The binder covered a largely helical patch of a probable UbiX-like flavin prenyltransferase. An exposed tryptophan and a run of small side chains lay in the middle of this surface, with several arginines to one side and a lysine on a neighbouring loop.

Target sequence: MRIVVAMTGATGAPIGVRLLQALGELGVETHLVVSRWARATLAQETPYSMRDLREMASVCHGPNDQAAPVSSGSFRVDGMVVAPCSMKTLASVRTGYGADLISRCADVMLKERRRLVLVARETPLSAVHLENMLELTRMGAVVMPPVPAFYNGPETVADLVEHIVVRVLDQFGLDLPTARRWQGMKAAPHPAPGTAPAPVPALLPSAAPSAAKDLS

Starting minibinder, 94 residues: SREEEIEDLSWELIEHMMSYHRQGLLTKDLVAQYARAFAKLNGVSQKELDDVVKEIQSAPSLAKGMKAFIRFNARQLGHDDPEDLNVVFGLIGN

Structure prediction before any mutation:
Amino acid sequence: MRIVVAMTGATGAPIGVRLLQALGELGVETHLVVSRWARATLAQETPYSMRDLREMASVCHGPNDQAAPVSSGSFRVDGMVVAPCSMKTLASVRTGYGADLISRCADVMLKERRRLVLVARETPLSAVHLENMLELTRMGAVVMPPVPAFYNGPETVADLVEHIVVRVLDQFGLDLPTARRWQGMKAAPHPAPGTAPAPVPALLPSAAPSAAKDLS
Amino acid sequence: SREEEIEDLSWELIEHMMSYHRQGLLTKDLVAQYARAFAKLNGVSQKELDDVVKEIQSAPSLAKGMKAFIRFNARQLGHDDPEDLNVVFGLIGN
């Protein structure tokens, strides 16, 4: 399975990082595209660098690499996720204006009738934002705002992020073995006490740039 | 291309600065050092560099110094769309 994972300049970089990790754990061939300003949100919201993300992905493409294979419908891709998806990217995809690789790839998904999931984050929403979301849904995109769920007993921000990622994976028929789901007439299991949750990446400096690296 | 390498390194400077800010390690003097590194990489004139360093160091807060650097960098790279800048500025605060 081959999936394009795109990150744009909206809050929610932890969602994009966790999704990329989860797809890698599932053996999916990931094609990563990170917009220019998403590099800034990544560094502010997570301990991961762009180098760390390049190492997580199977392939990484530059945000303006119009020659990238993923820009062509003849290159077989099973789907695409934009997480987080900015309102600027949402509008570009709605109008079919492929000014960058992310918008171009999303347009390819729509015209080839491949799965496109947009984790669109903005609040409050304007009428224009809502109309774009409605029209993209009519065009076959899955618009999935990163709305937290509480019914499965989340205790941390990482738990909320994990559930959003699980719902994204559901759109591709992918199962993450640790996913918690409501079991109908059974009570949902609570996480085991005493396990520190995986921190939202902004809490762990595990991928922090070296202070000794020359900035030239 | 050479322009693409310079642009990627320029974005890496922003990335490093934001990472230091998240860790509580950033100061206005360090922001000024990022501005000097950016100016060297992009061939910014000494006058433009001196002007932005003065703006950074005289800023009333670290956040305003960071915004001065980001605005300068974005303008030089041609990626200064106000909507993009507003997202990043919202993450930095005041």

The binder's first helix ran along the target from Arg36 to Pro47, while its fourth and fifth helices helped enclose target Trp37. All structures and binding effects described here were predicted by computation, not measured.

## Candidate 1

E7K/I14L/V88T ranked far lower than the starting design, which remained the parent sequence. No reliable complex was predicted. In the parent, binder Glu7 formed a salt bridge with target Arg36 and binder Val88 rested against target Trp37. Charge repulsion or a more polar neighbour for the ring could have been responsible, but the changes were not separated.

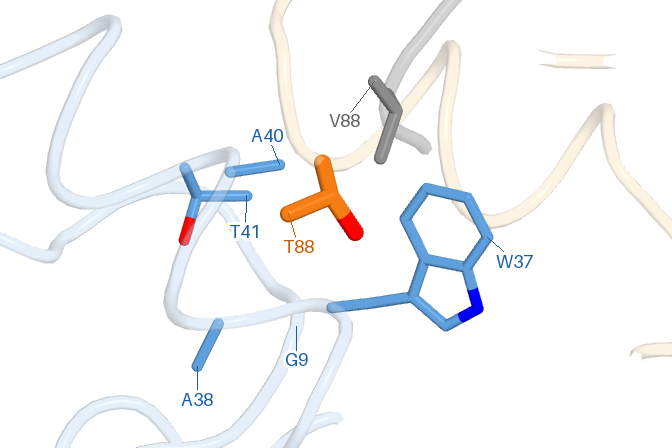
V88T laid onto the parent's pose, with the old side chain gray, the new one orange and target residues, including Trp37, Ala40 and Thr41, blue. Only one of the repeated predictions is pictured each time, with dashes for its possible hydrogen bonds; the discussion ignores those that don't recur across predictions.

## Candidate 2

Predicted affinity decreased sharply with E7R/E15D/S19L, and the binder could not be placed with confidence. The parent's Glu7 and Glu15 paired with target Arg36 and Arg39, so a reversed charge and a shortened acid may have disrupted both bridges. Binder Ser19 had only grazed target Ala43.

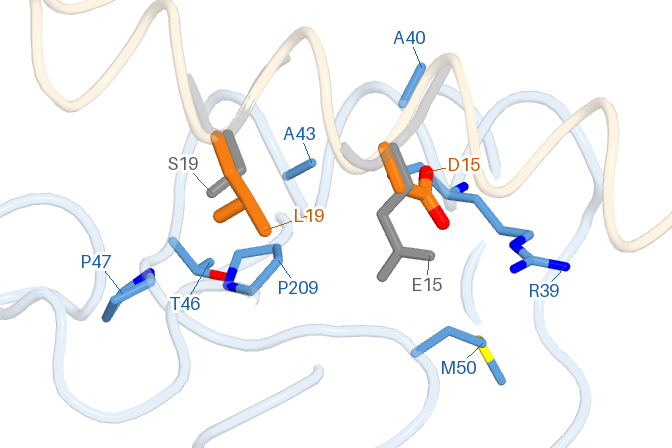
E15D and S19L laid onto the parent's pose, near target Arg39, Ala43 and Met50.

## Candidate 3

R22K alone was expected to reduce affinity greatly. Binder Arg22 had hydrogen-bonded to the backbone of target Ala43 and Thr46 while lying against Gln44, Thr46 and Pro47. Lysine kept only the bond to Thr46, and the shifted binder also lost its His21 bond to target Gln44 and its Met18 contact with target Ala40. Positive charge apparently could not substitute for arginine's flat, multiply bonding guanidinium group.

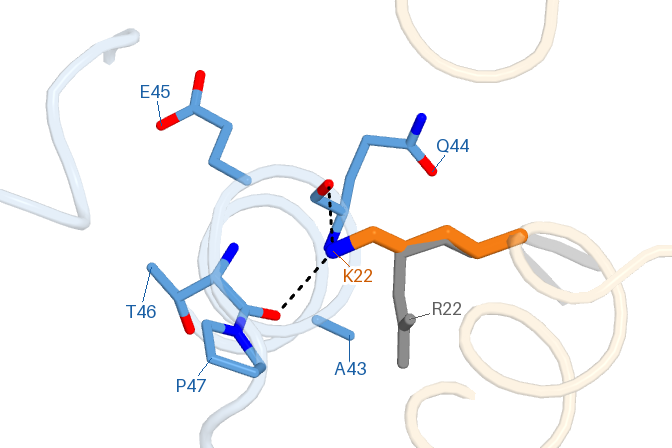
R22K beside target Ala43, Gln44, Thr46 and Pro47.

## Candidate 4

V52I ranked about level with the parent sequence and was not retained. The pose moved, but neither side chain at this site in the binder's third helix made lasting contact with the target.

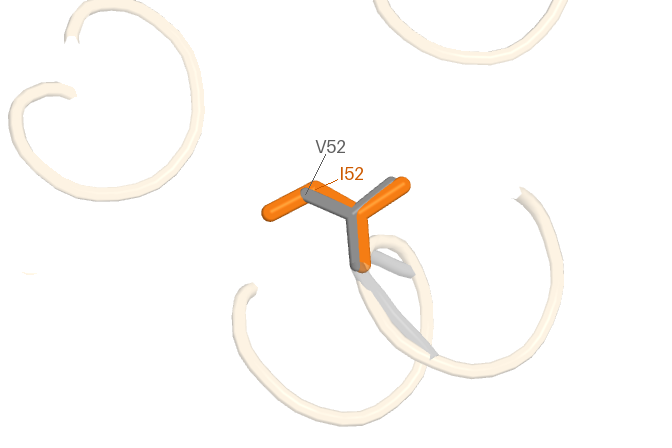
V52I, with no target residue near enough to be drawn.

## Candidate 5

E15H came out far behind in the prediction. Histidine still touched target Arg39 and bonded to the backbone of Arg36, but the salt bridge to Arg39 was gone. The binder shifted, gaining contacts at target Leu204 and Pro205 while losing a backbone bond to target Trp37. A mostly neutral ring seemed a poor replacement for a carboxylate facing arginine.

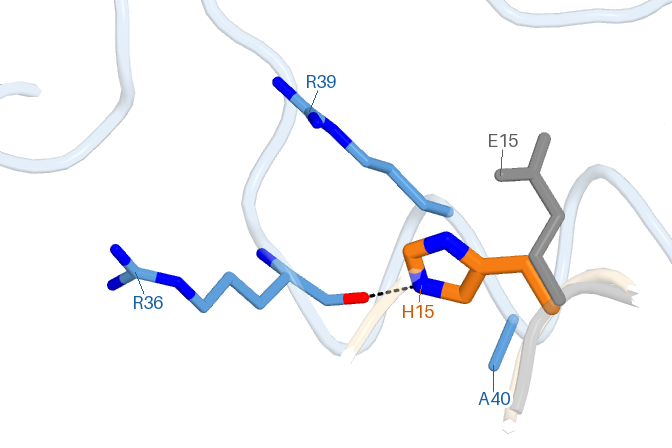
E15H with target Arg36, Arg39 and Ala40.

## Candidate 6

Predicted affinity was essentially unchanged by E12A, and the parent sequence stood. Binder Glu12 had merely brushed target Arg39 and Arg51, so alanine probably removed little of value in this pose.

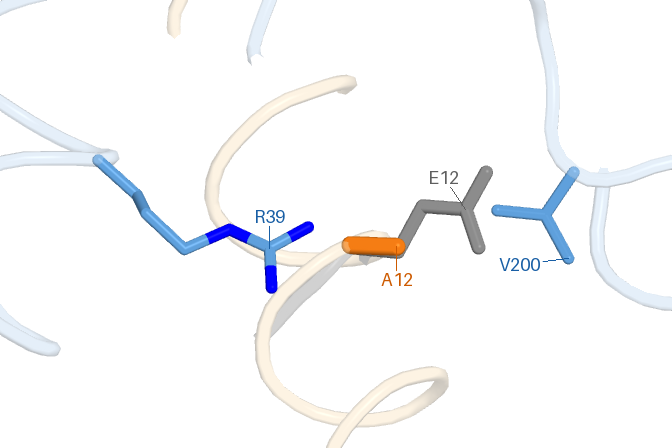
E12A with target Arg39 and Val200.

## Candidate 7

The L13G/Y34M/H79W candidate was expected to be a much weaker binder, and it gave no dependable pose. Binder His79 had hydrogen-bonded to target Arg36 and Trp37, where a bulky tryptophan may have fitted badly. Binder Leu13 and Tyr34 had no steady target partners, although glycine could have destabilized the first helix.

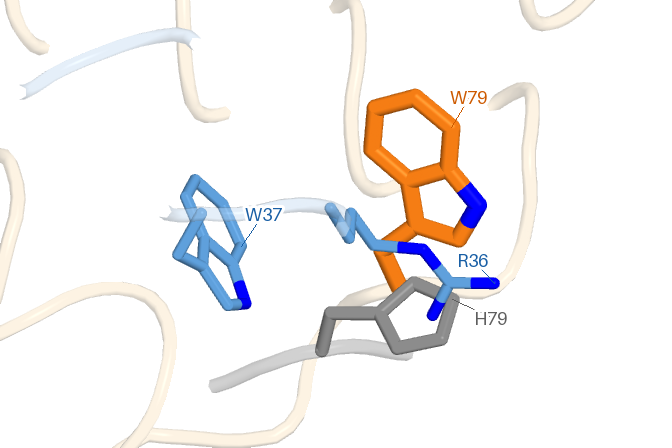
H79W next to target Arg36 and Trp37.

## Candidate 8

M18R/L91N ranked far lower, with no trustworthy model of the complex. In the parent, Met18 covered target Ala40, Ala43 and Gln44, and Leu91 lay against target Thr41 and Glu45. Putting charged or polar groups into these packed sites plausibly carried a high cost in shedding water.

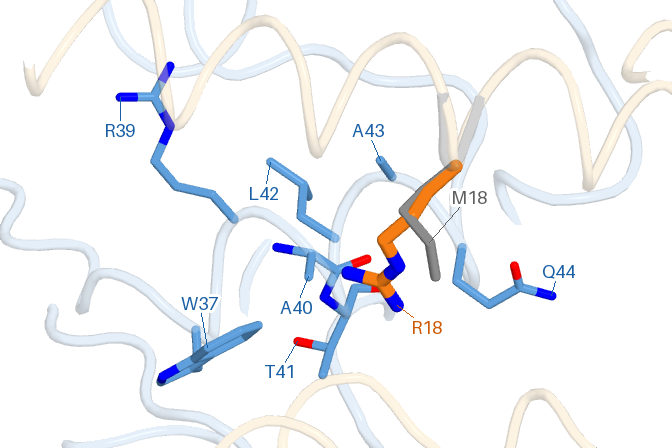
M18R laid onto the parent's pose, facing target Ala40, Ala43 and Gln44.

## Candidate 9

With V88I/L91H, predicted affinity decreased steeply. Binder Ile88 kept the contact with target Trp37 and added Ala40 and Thr41, while binder His91 reached target Thr11 and Gln44 and hydrogen-bonded to Glu45. These richer contacts, in a shifted pose, did not explain the loss.

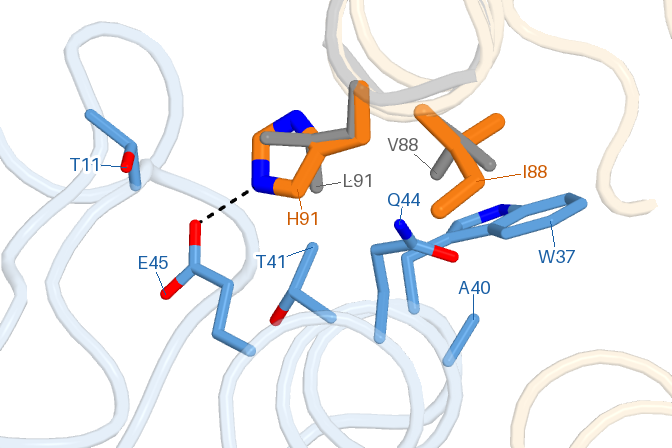
V88I and L91H among target Thr11, Trp37, Thr41 and Glu45.

## Candidate 10

E12D/E15M was expected to reduce affinity severely, and its binding mode was uncertain. Methionine could not reproduce the bridge from binder Glu15 to target Arg39. Since binder position 12 had tolerated alanine, that missing charge was the likelier cause.

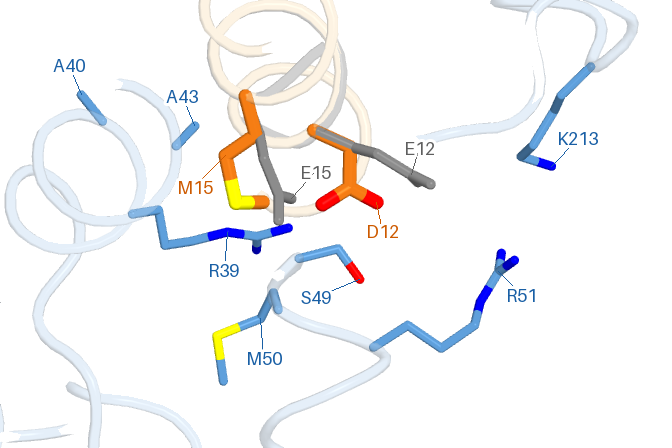
E12D and E15M laid onto the parent's pose, near target Arg39, Met50 and Arg51.

## Candidate 11

In the prediction, L85Y/L91F came out far behind. Binder Tyr85 still touched target Trp37, and binder Phe91 added target Thr11 and Gln44 to leucine's contacts. However, the pose moved and binder His79 lost its backbone bond to target Trp37, suggesting that one or both rings crowded the interface.

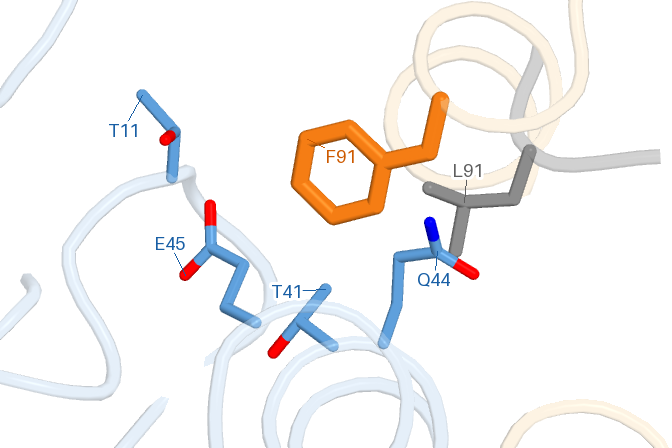
L91F with target Thr11, Thr41, Gln44 and Glu45.

## Candidate 12

M18F/H79D/N94D ranked higher and became the parent sequence. Binder Phe18 covered target Ala40, Ala43 and Gln44, as methionine had. Binder Asp79 replaced histidine's hydrogen bond to target Arg36 with a salt bridge, kept the backbone bond to Trp37 and gained a further hydrogen bond there. In the adjusted pose, binder Leu91 also reached target Ala40 and Gln44, while binder position 94 still lacked a steady partner. Both the new charge pair and a flat ring over small alanines were plausible benefits, but neither was tested alone.

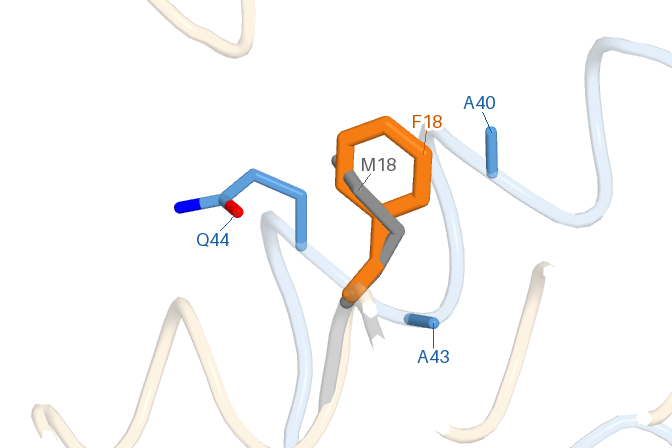
M18F over target Ala40, Ala43 and Gln44.

## Candidate 13

Predicted affinity increased with Q76K/E83Y, and both changes were carried forward. Binder Glu83 had scarcely reached target Met87 and Lys88. Tyrosine lay against both and against Ser86, and it hydrogen-bonded to the Met87 backbone. This wider footprint probably outweighed the lost packing between binder Asp79 and target Trp37. Binder position 76 made no stable contact before or after, though its contribution was not isolated.

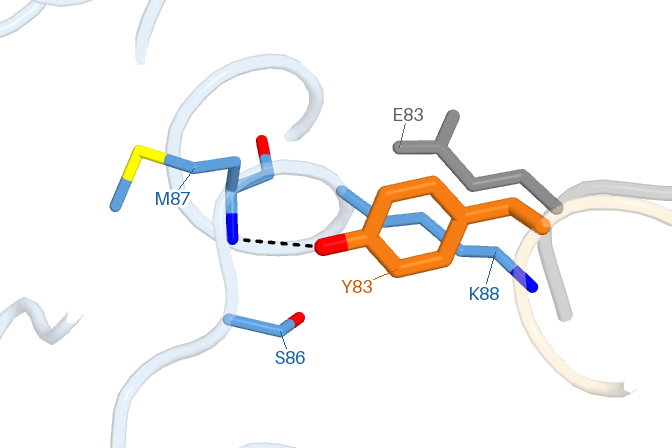
E83Y beside target Ser86, Met87 and Lys88.

## Candidate 14

N73F was expected to enhance affinity and entered the parent sequence. Asparagine had made no persistent contact, whereas phenylalanine settled against target Trp37, presumably burying more of the indole. As the pose adjusted, binder Ile14 met target Ala40 and binder Glu15 met target Met50, although binder Asp79 gave up its extra hydrogen bond to Trp37.

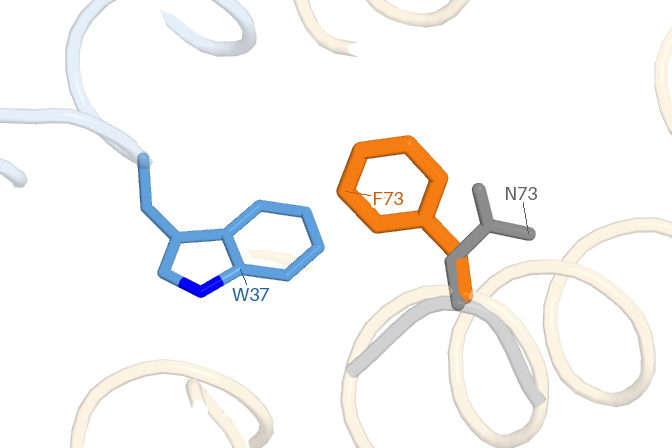
N73F with target Trp37.

## Candidate 15

F73Y/L91Y ranked lower than the parent sequence and was set aside. Binder Tyr73 stayed against target Trp37. Binder Tyr91 gained a bond to the backbone of target Thr11 but lost leucine's contact with Ala40. A buried hydroxyl at position 73 or excess bulk at 91 might have accounted for the decline.

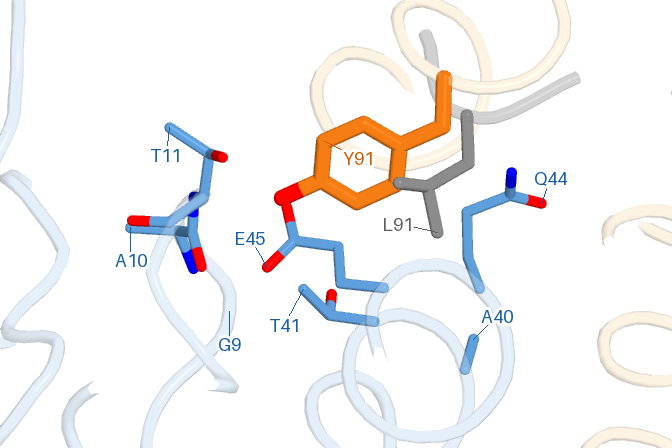
L91Y amid target Thr11, Ala40, Thr41 and Gln44.

## What the predictions favored

Candidate 14 was the best design overall. It carried M18F/N73F/Q76K/H79D/E83Y/N94D, ranked far higher than the start and had a confidently predicted interface.

Final sequence: SREEEIEDLSWELIEHMFSYHRQGLLTKDLVAQYARAFAKLNGVSQKELDDVVKEIQSAPSLAKGMKAFIRFFARKLGDDDPYDLNVVFGLIGD

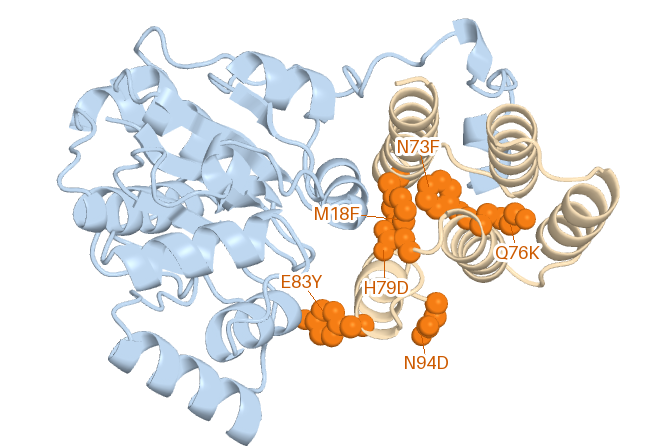
The final complex, with the target pale blue, the binder pale orange and the side chains that differ from the start as orange spheres.

The predictions favored a hydrophobic enclosure for target Trp37, built from binder Trp11, Ile70, Phe73, Ala74, Leu85 and Val88. Around it they favored binder acids facing the target's basic residues: Glu7 and Asp79 at Arg36, Asp8 and Glu15 at Arg39, and Asp81 and Asp84 at Lys88. The preferred binder also had a nonpolar residue at 18 over the target's alanines, arginine at 22 to bond with its backbone, and tyrosine at 83 against target Ser86 to Lys88. Several of these positions were never varied, so their roles rested on modelled contacts alone.

The clearest changes to avoid were replacing binder Arg22 with lysine and giving up Glu15. Positive charge at binder position 7 or 18, and every replacement tried for Val88 or Leu91, also fared poorly in the predictions, though always alongside other changes.